A methionine in a loop of the target lay where the antibody's two chains met, touched by both. That target was phosphoribosylpyrophosphate synthetase from Salibacter, and the binder was an antibody Fv.

Target sequence: MSNNQYNTLVEAIKELNNRGYKDELKIYDDLTVEDNNTRINSDDLQIDEHHRFEGMTNPADMSVLYAISKQNKKLGVVVDTYNPKEETAVSKLIQKLEEK

Starting design: VH: QVQLVQSGGGVVQPGRSLKLSCLASGYTSRILTMNWVKQRPGRGLEWIGRIKLRDDTLHYNQDFKDRFTISRDKSKNTLYLQMNSLRPEDTAVYYCARGLDGVILDWGQGTLVTVSS VL: DIQMTQSPSTLSASVGDRVTITCKASENINRVLSWYQQKPGKAPKLLIYGASYLDTGVPSRFSGSGSGTDFTLTISSLQPDDFATYYCGQDYNGRVTFGQGTKVEVK

Structure prediction before any mutation:
């Protein structure tokens, strides 16, 4: 699992796209992810790498970009913007994937 | 490959309205912004405004706020610029542009609007 | 609004020259400054963001520096593909403004 090998969120998104993580994934409330009209259970997903960035305009605005795959197939990216007052499908999925 | 495809331009008479479209493909995320930028022939770039995809919050350059409205259709992944009460000085190329964290990342091909009688 | 002033407005140069373009903000924008290249009939293209980060695929002869109010774009050895108009732009306060542009043309 890689950690912060990119200098900026902009760089990371573009480089991950070039490396085959083509889209931001749609995450549903049941923690499934869509791929070609098929829902993938979180048990079949893994985090390949993650990258943490401070916001350029406001350093308190933190973002983490997660590269997601199913077995050996790269699927896409997920961005978590940390909102301590709200729990999102994104943060629930990431928490579940990190506990594996 | 072009990820922001614009349409809706043309020649219109002063006082009329026109609605420009920008179809976004490829990467989408709630952390992005979508922007409109005006460029008159032989002139520099002038930001019109943006919409934040997280919550549809709008910000406008005050020079355009009274006649131009930014909106989008989430289901079609399409950004719009509604231009009302058009004037000859609105003759320009209009760009849609995708932003992230203080940066304009990429631009559509531009749409020419010509306002003449 | 934050005003962005570029200099020079026009620059005549030959292939191989070192080219320097400056951009001054009317107030502190930290490092939230980008440089764009535009050729006639084409959309602008991002070159540099965050004052000094090269966008993916941009040749290393382009570099940016600065913080606060004073910023510089440098082309270390001008190439034929670099004759274009260059704009700086800021997005520090959520209201984007651009410099008036610098046209780099054949000497």
């Amino acid at each position: 699992m890689s950690n912060n090998q990119y200098n900026t969120l902009v760089e990371a998104i573009k480089e991950l796209n070039n490396r085959g993580y083509k889209d931001e994934l749609k995450i549903y409330d049941d923690l499934t992810v869509e791929d070609n009209n098929t829902r993938i259970n979180s048990d079949d997903l893994q985090i390949d790498e993650h990258h943490r960035f401070e916001g350029m305009t406001n350093p308190a605005d933190m973002s983490v970009l997660y590269a997601i795959s199913k077995q050996n197939k790269k699927l896409g990216v997920v961005v978590d913007t940390y909102n301590p007052k709200e729990e999102t499908a994104v943060s629930k999925l990431i928490q579940k994937l990190e506990e594996k | 490959q072009v990820q922001l495809v614009q349409s809706g331009g043309g020649v219109v008479q002063p006082g009329r309205s026109l609605k420009l479209s920008c179809l976004a493909s490829g990467y989408t995320s709630r952390i992005l912004t979508m922007n409109w930028v005006k460029q008159r022939p032989g002139r520099g770039l002038e930001w019109i405004g943006r919409i934040k995809l997280r919550d549809d919050t709008l910000h406008y350059n005050q020079d355009f706020k009274d006649r131009f409205t930014i909106s989008r259709d989430k289901s079609k992944n399409t950004l719009y610029l509604q231009m009302n009460s058009l004037r000859p000085e609105d003759t320009a190329v209009y760009y849609c542009a995708r932003g992230l964290d203080g940066v304009i990342l990429d631009w559509g091909q531009g749409t020419l609007v010509t306002v003449s009688s | 609004d934050i005003q962005m002033t570029q200099s020079p407005s026009t620059l005549s140069a030959s292939v191989g020259d070192r080219v320097t373009i400056t951009c001054k903000a009317s107030e502190n924008i930290n490092r939230v400054l980008s440089w764009y290249q535009q050729k006639p009939g084409k959309a602008p293209k991002l070159l540099i963001y965050g004052a000094s980060y090269l966008d993916t695929g941009v040749p290393s002869r382009f570099s940016g520096s600065g913080s606060g109010t004073d910023f510089t774009l440098t082309i270390s050895s001008l190439q034929p593909d670099d004759f274009a108009t260059y704009y700086c732009g800021q997005d520090y306060n959520g209201r984007v403004t651009f410099g008036q542009g610098t046209k780099v043309e054949v000497k």

Every structure and binding effect here came from prediction, and none was measured. Numbering runs sequentially along each chain, and residues without a chain label belong to the target.

The methionine was M56, flanked by heavy-chain D101 and light-chain V32. The site also included hydrophobic L9, V10, I13, V77 and V79, and the acidic loop residues D23 and E24.

## Mutant 1

Heavy-chain L32Y and light-chain G94N replaced two residues with no steady hold on the target. The mutant ranked higher and became the parent. The pose shifted, and the tyrosine lay against E24 and hydrogen-bonded to it, while the asparagine only grazed T57. Heavy-chain R54 also reached D61 and S63, so several contacts may have contributed.

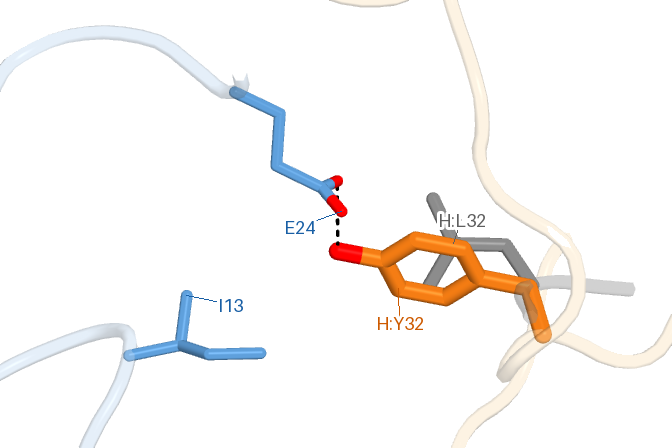
Heavy-chain L32Y is shown with the old side chain gray, the new one orange, and target I13 and E24 blue. These views use one predicted model apiece and draw its polar contacts as dashes; a bond that most other predictions lack is treated as absent in the text.

## Mutant 2

Heavy-chain R54H removed an arginine that formed a salt bridge with D61 and touched S63 and T81. Heavy-chain L100D replaced a leucine resting on L9 and V10. The predicted loss was large, and no reliable pose emerged. Putting a charge against hydrophobic helix residues was plausibly costly, though the histidine could have shared the blame.

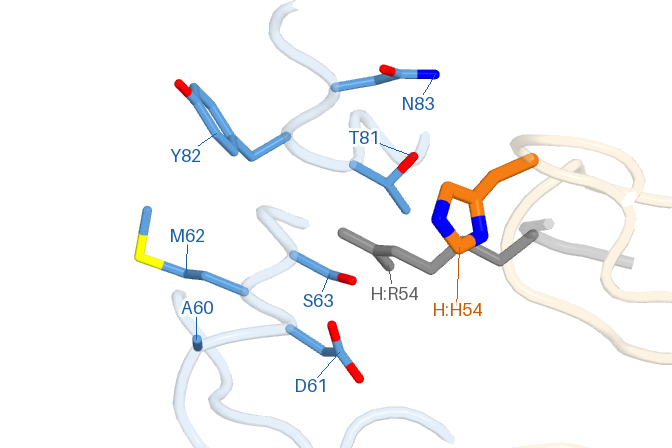
Heavy-chain R54H is shown with target residues including D61, S63 and T81.

## Mutant 3

Next came heavy-chain Y27S, Y32L and R54K. The first tyrosine had lain along E24, L25 and K26, the second had bonded to E24, and the arginine had paired with D61. Together they were predicted to destabilize the complex. In a shifted pose, serine bonded to the E24 backbone and lysine to T81, while leucine found no lasting partner. These bonds apparently could not repay the lost packing and salt bridge.

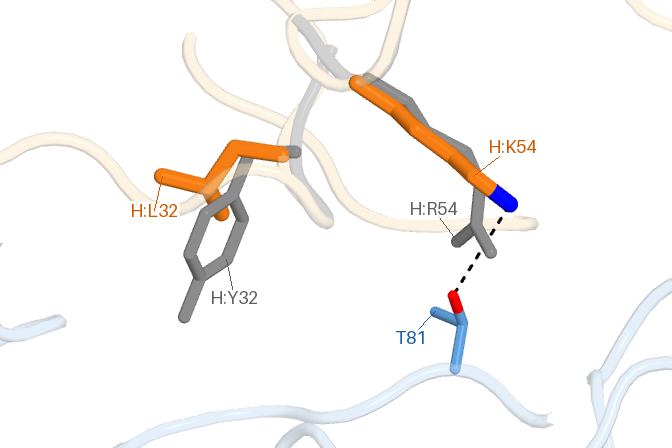
Heavy-chain R54K and Y32L are shown with target T81, the old binder laid onto the new pose.

## Mutant 4

Heavy-chain I31L altered a residue seated on L9 and V79, and heavy-chain D101A trimmed one lying against M56. This mutant ranked far lower. Leucine kept V79 but lost L9, and alanine left M56 and merely brushed V10. Even a swap between isomers may matter where shape sets the fit, although its effect was not separated from the alanine's.

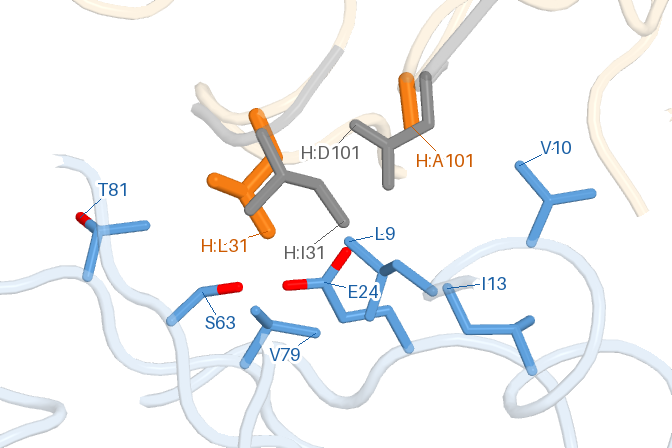
Heavy-chain I31L and D101A are shown with target residues including L9, V10 and V79.

## Mutant 5

Heavy-chain Y27I, I31Y, R54M and D101I changed residues that had touched, respectively, the E24 loop, L9 and V79, the D61 region, and M56. The result was a large predicted loss. The antibody could not be placed with confidence, so no contacts were available to explain it.

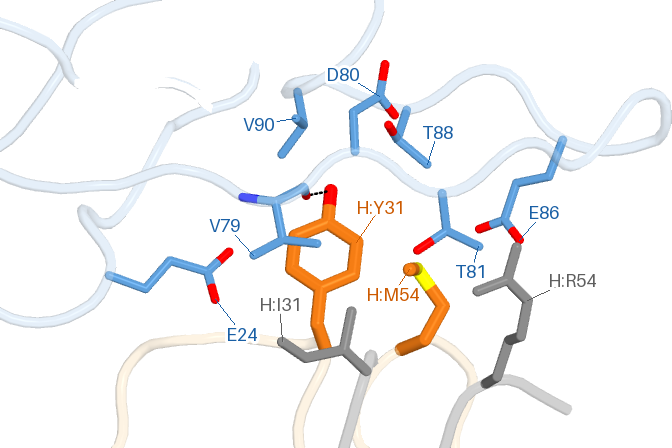
Heavy-chain I31Y and R54M are shown with target residues including E24, V79 and T81.

## Mutant 6

Heavy-chain Y27F took the hydroxyl from the ring along E24, L25 and K26, and heavy-chain I31T made the residue on L9 and V79 smaller and polar. The pair ranked lower. Phenylalanine scarcely reached E24, while threonine kept V79 and bonded to S63 but lost L9. The new hydrogen bond seemed a poor trade for that packing.

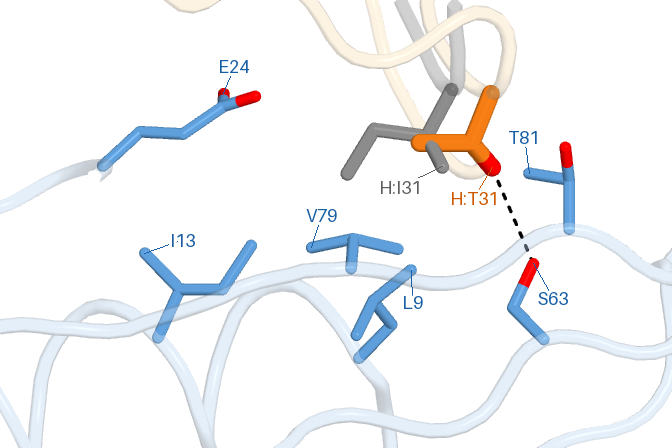
Heavy-chain I31T is shown with target residues including L9, S63 and V79.

## Mutant 7

Heavy-chain K52E reversed a charge at the fringe of T57 and D61, and heavy-chain V103A shortened a residue that just reached V10. They were predicted to destabilize the complex greatly, and gave no trustworthy pose. Repulsion between the new glutamate and D61 was one possible cause.

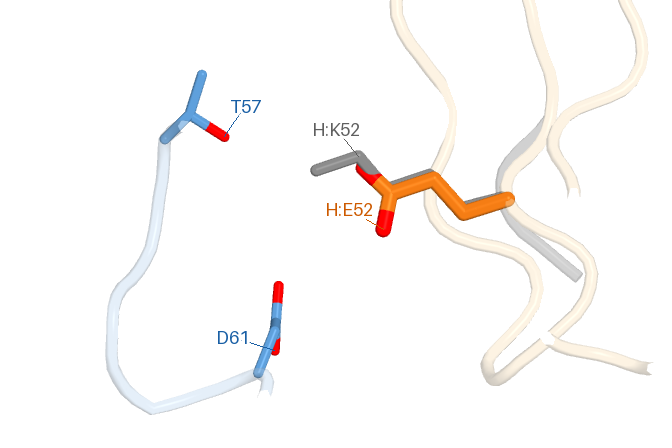
Heavy-chain K52E is shown with target T57 and D61, the mutant laid onto the parent's pose.

## Mutant 8

Heavy-chain S29Y replaced a serine bonded to E24, heavy-chain R54E reversed the charge paired with D61, and light-chain V32A shortened a residue on M56. This combination was predicted to stabilize the complex and became the parent. The pose moved, bringing tyrosine against E24 and glutamate against T81 and N83, with a hydrogen bond to T81. Alanine only skimmed M56. Meanwhile, heavy-chain R30 gained a salt bridge with E24 and a bond to the V79 backbone, so part of the benefit may have come through an unmutated neighbour.

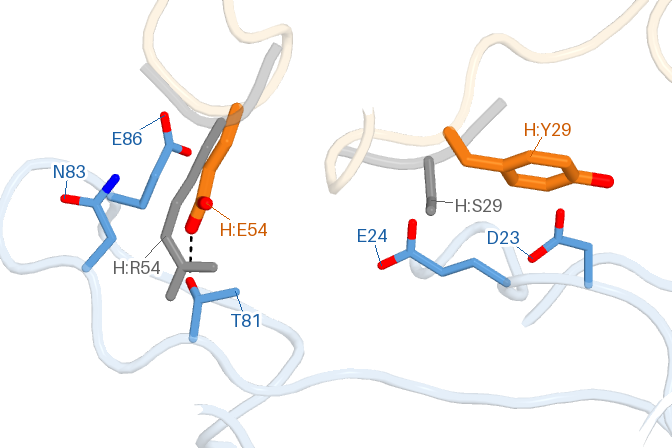
Heavy-chain R54E and S29Y are shown with target residues including E24, T81 and N83, the old binder laid onto the new pose.

## Mutant 9

Heavy-chain Y29L and D101W replaced residues on E24 and M56, respectively. Light-chain Y92F and N93L changed two that lightly touched the M56 loop. The mutant ranked far lower. Yet in its altered pose, the heavy-chain leucine reached I13, E24 and V79, tryptophan spread across L9, F53 and nearby residues, and phenylalanine met T57. Hydrogen bonds to E24 and V79 disappeared elsewhere, suggesting that the added bulk displaced a better arrangement.

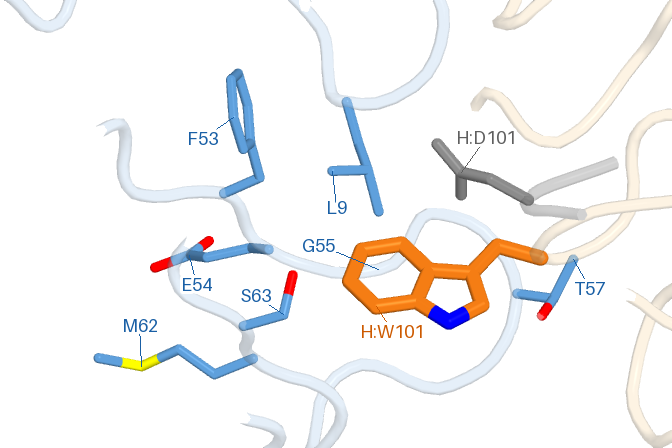
Heavy-chain D101W is shown with target residues including L9, F53, G55 and M62.

## Mutant 10

Heavy-chain I31S shrank a side chain touching E24 and V79, and heavy-chain R98N removed a salt bridge with D23. A predicted loss followed. The antibody shifted, serine bonded to E24 but gave up V79, and asparagine held nothing steadily. Either the missing hydrophobic contact or the missing charge pair could have been responsible.

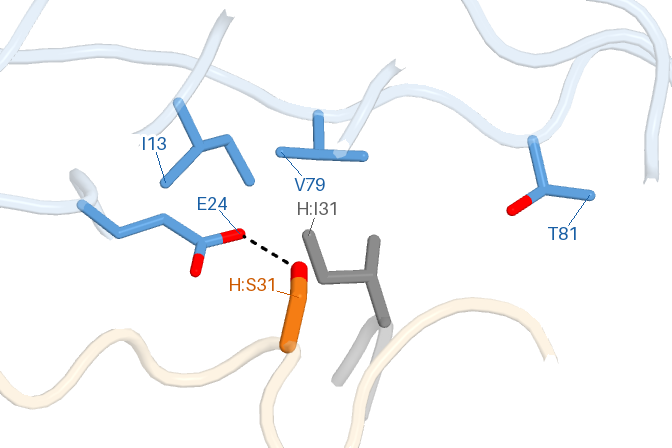
Heavy-chain I31S is shown with target I13, E24, V79 and T81.

## Mutant 11

Heavy-chain Y29F altered the ring on E24, heavy-chain E54R replaced the glutamate on T81 and N83, and light-chain N94G removed a side chain with no steady partner. The mutant ranked below the parent. Phenylalanine reached further, to I13 and V77, and arginine paired with E24. However, heavy-chain R30 and D55 lost their bonds to V79 and N83, which perhaps outweighed those additions.

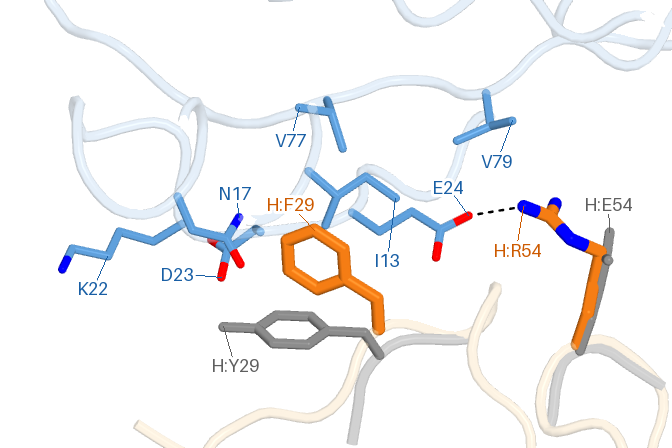
Heavy-chain Y29F and E54R are shown with target residues including I13, E24 and V77, the old binder laid onto the new pose.

## Mutant 12

Heavy-chain Y29F and E54R again replaced the residues on E24 and T81. With them came heavy-chain V103A, at a contact with V10, and light-chain A32V, at the edge of M56. The set was predicted to destabilize the complex. Phenylalanine met I13, E24 and V77, arginine paired with E86, valine covered M56 and T57, and alanine let go of V10. Hydrogen bonds to E24 and N83 were lost elsewhere, but the contacts pointed to no single cause.

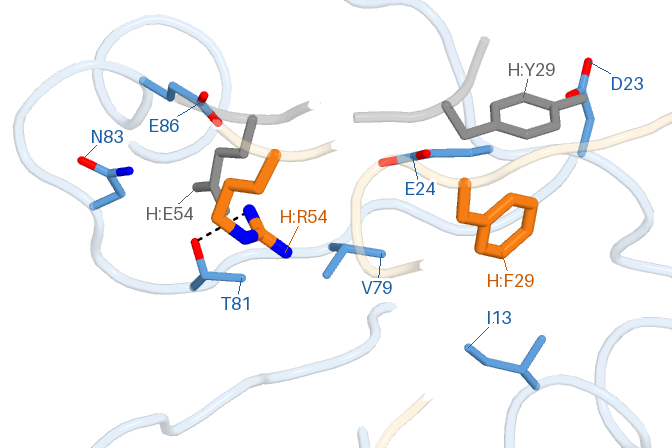
Heavy-chain Y29F and E54R are shown with target residues including I13, E24, T81 and E86.

## Mutant 13

Heavy-chain Y32L removed a tyrosine bonded to D23, and heavy-chain V103A trimmed the valine on V10. Heavy-chain M34E and L58I changed residues without steady target contacts. This brought a predicted gain, and the mutant became the parent. None of the new side chains held the target, but the pose shifted and heavy-chain Y27 settled onto I13, N17 and D23. The benefit was probably indirect and could not be assigned to one mutation.

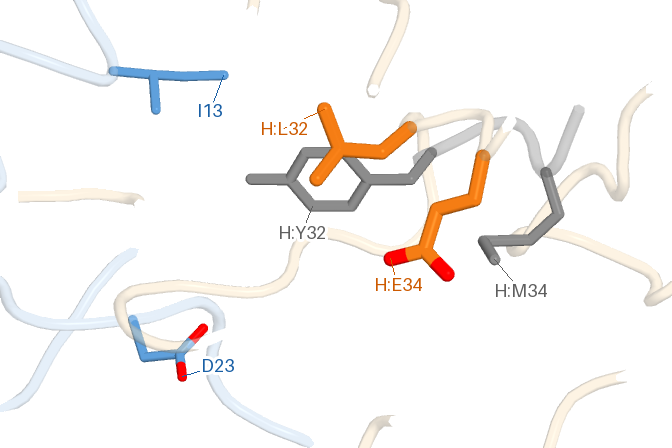
Heavy-chain Y32L and M34E are shown with target I13 and D23.

## Mutant 14

Heavy-chain D101Q replaced an aspartate that lay against G55 and M56 and bonded to the M56 backbone. Light-chain Y92S removed a ring from T57. The mutant ranked lower. Glutamine touched L9 instead, serine hardly reached T57, and light-chain Y53 lost M56. A looser fit around that loop was the likely reason.

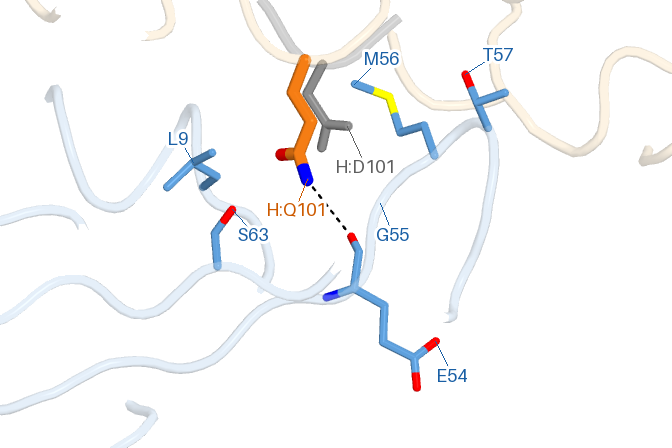
Heavy-chain D101Q is shown with target residues including L9, G55, M56 and T57.

## Mutant 15

Heavy-chain E54R changed a glutamate that by now had no steady contact, and light-chain N30Y replaced an asparagine bonded to the T57 backbone. The predicted loss was large. Arginine found no partner, and tyrosine touched T57 without the hydrogen bond. That missing bond may have mattered, along with heavy-chain contacts lost at D23 and V79.

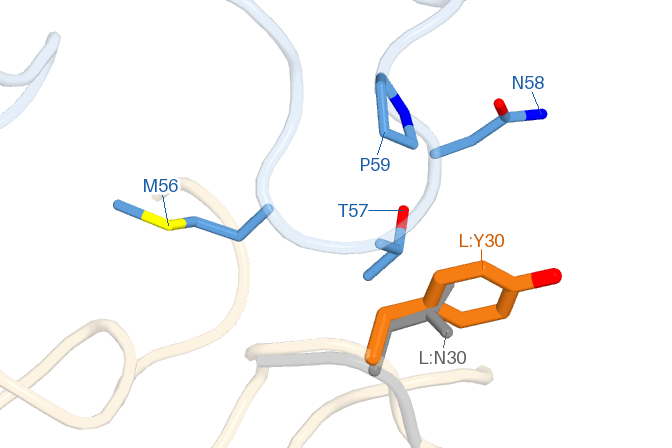
Light-chain N30Y is shown with target M56, T57, N58 and P59.

## What the predictions favored

Mutant 13 was the best design and ranked far higher than the start. It carried heavy-chain S29Y, M34E, R54E, L58I and V103A, with light-chain V32A and G94N.

Final design: VH: QVQLVQSGGGVVQPGRSLKLSCLASGYTYRILTENWVKQRPGRGLEWIGRIKLEDDTIHYNQDFKDRFTISRDKSKNTLYLQMNSLRPEDTAVYYCARGLDGAILDWGQGTLVTVSS VL: DIQMTQSPSTLSASVGDRVTITCKASENINRALSWYQQKPGKAPKLLIYGASYLDTGVPSRFSGSGSGTDFTLTISSLQPDDFATYYCGQDYNNRVTFGQGTKVEVK

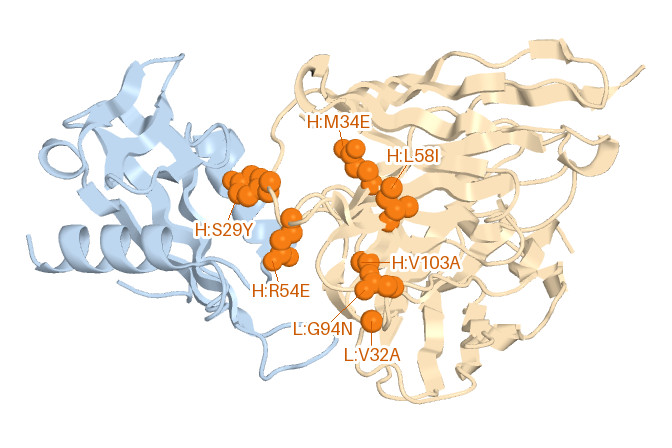
The final complex is shown with the target pale blue, the binder pale orange, and side chains that differ from the start as orange spheres.

The predictions favored hydrophobic cover for the target's helix and strand. In the confidently modelled final interface, heavy-chain Y27 and Y29 lay on I13 and the acidic loop, and heavy-chain I31, L100 and L105 covered L9, V10 and V79 between them. Opposite charges met alongside, with heavy-chain R30 at E24 and light-chain D55 at K14.

Around M56 and T57, they favored short polar side chains that bonded to the target's backbone, namely heavy-chain D101 and light-chain N30. Light-chain Y53 and Y92 added aromatic packing there, while light-chain Y49 held T8 and V10.

Mutations always came in groups, so lessons about single positions remained inferences. Still, every mutant that replaced heavy-chain Y27, Y29, I31 or D101 ranked lower, as did every one that restored heavy-chain R54. The predictions also argued against acids at heavy-chain positions 52 and 100, and against gaining hydrophobic contact at the expense of backbone hydrogen bonds.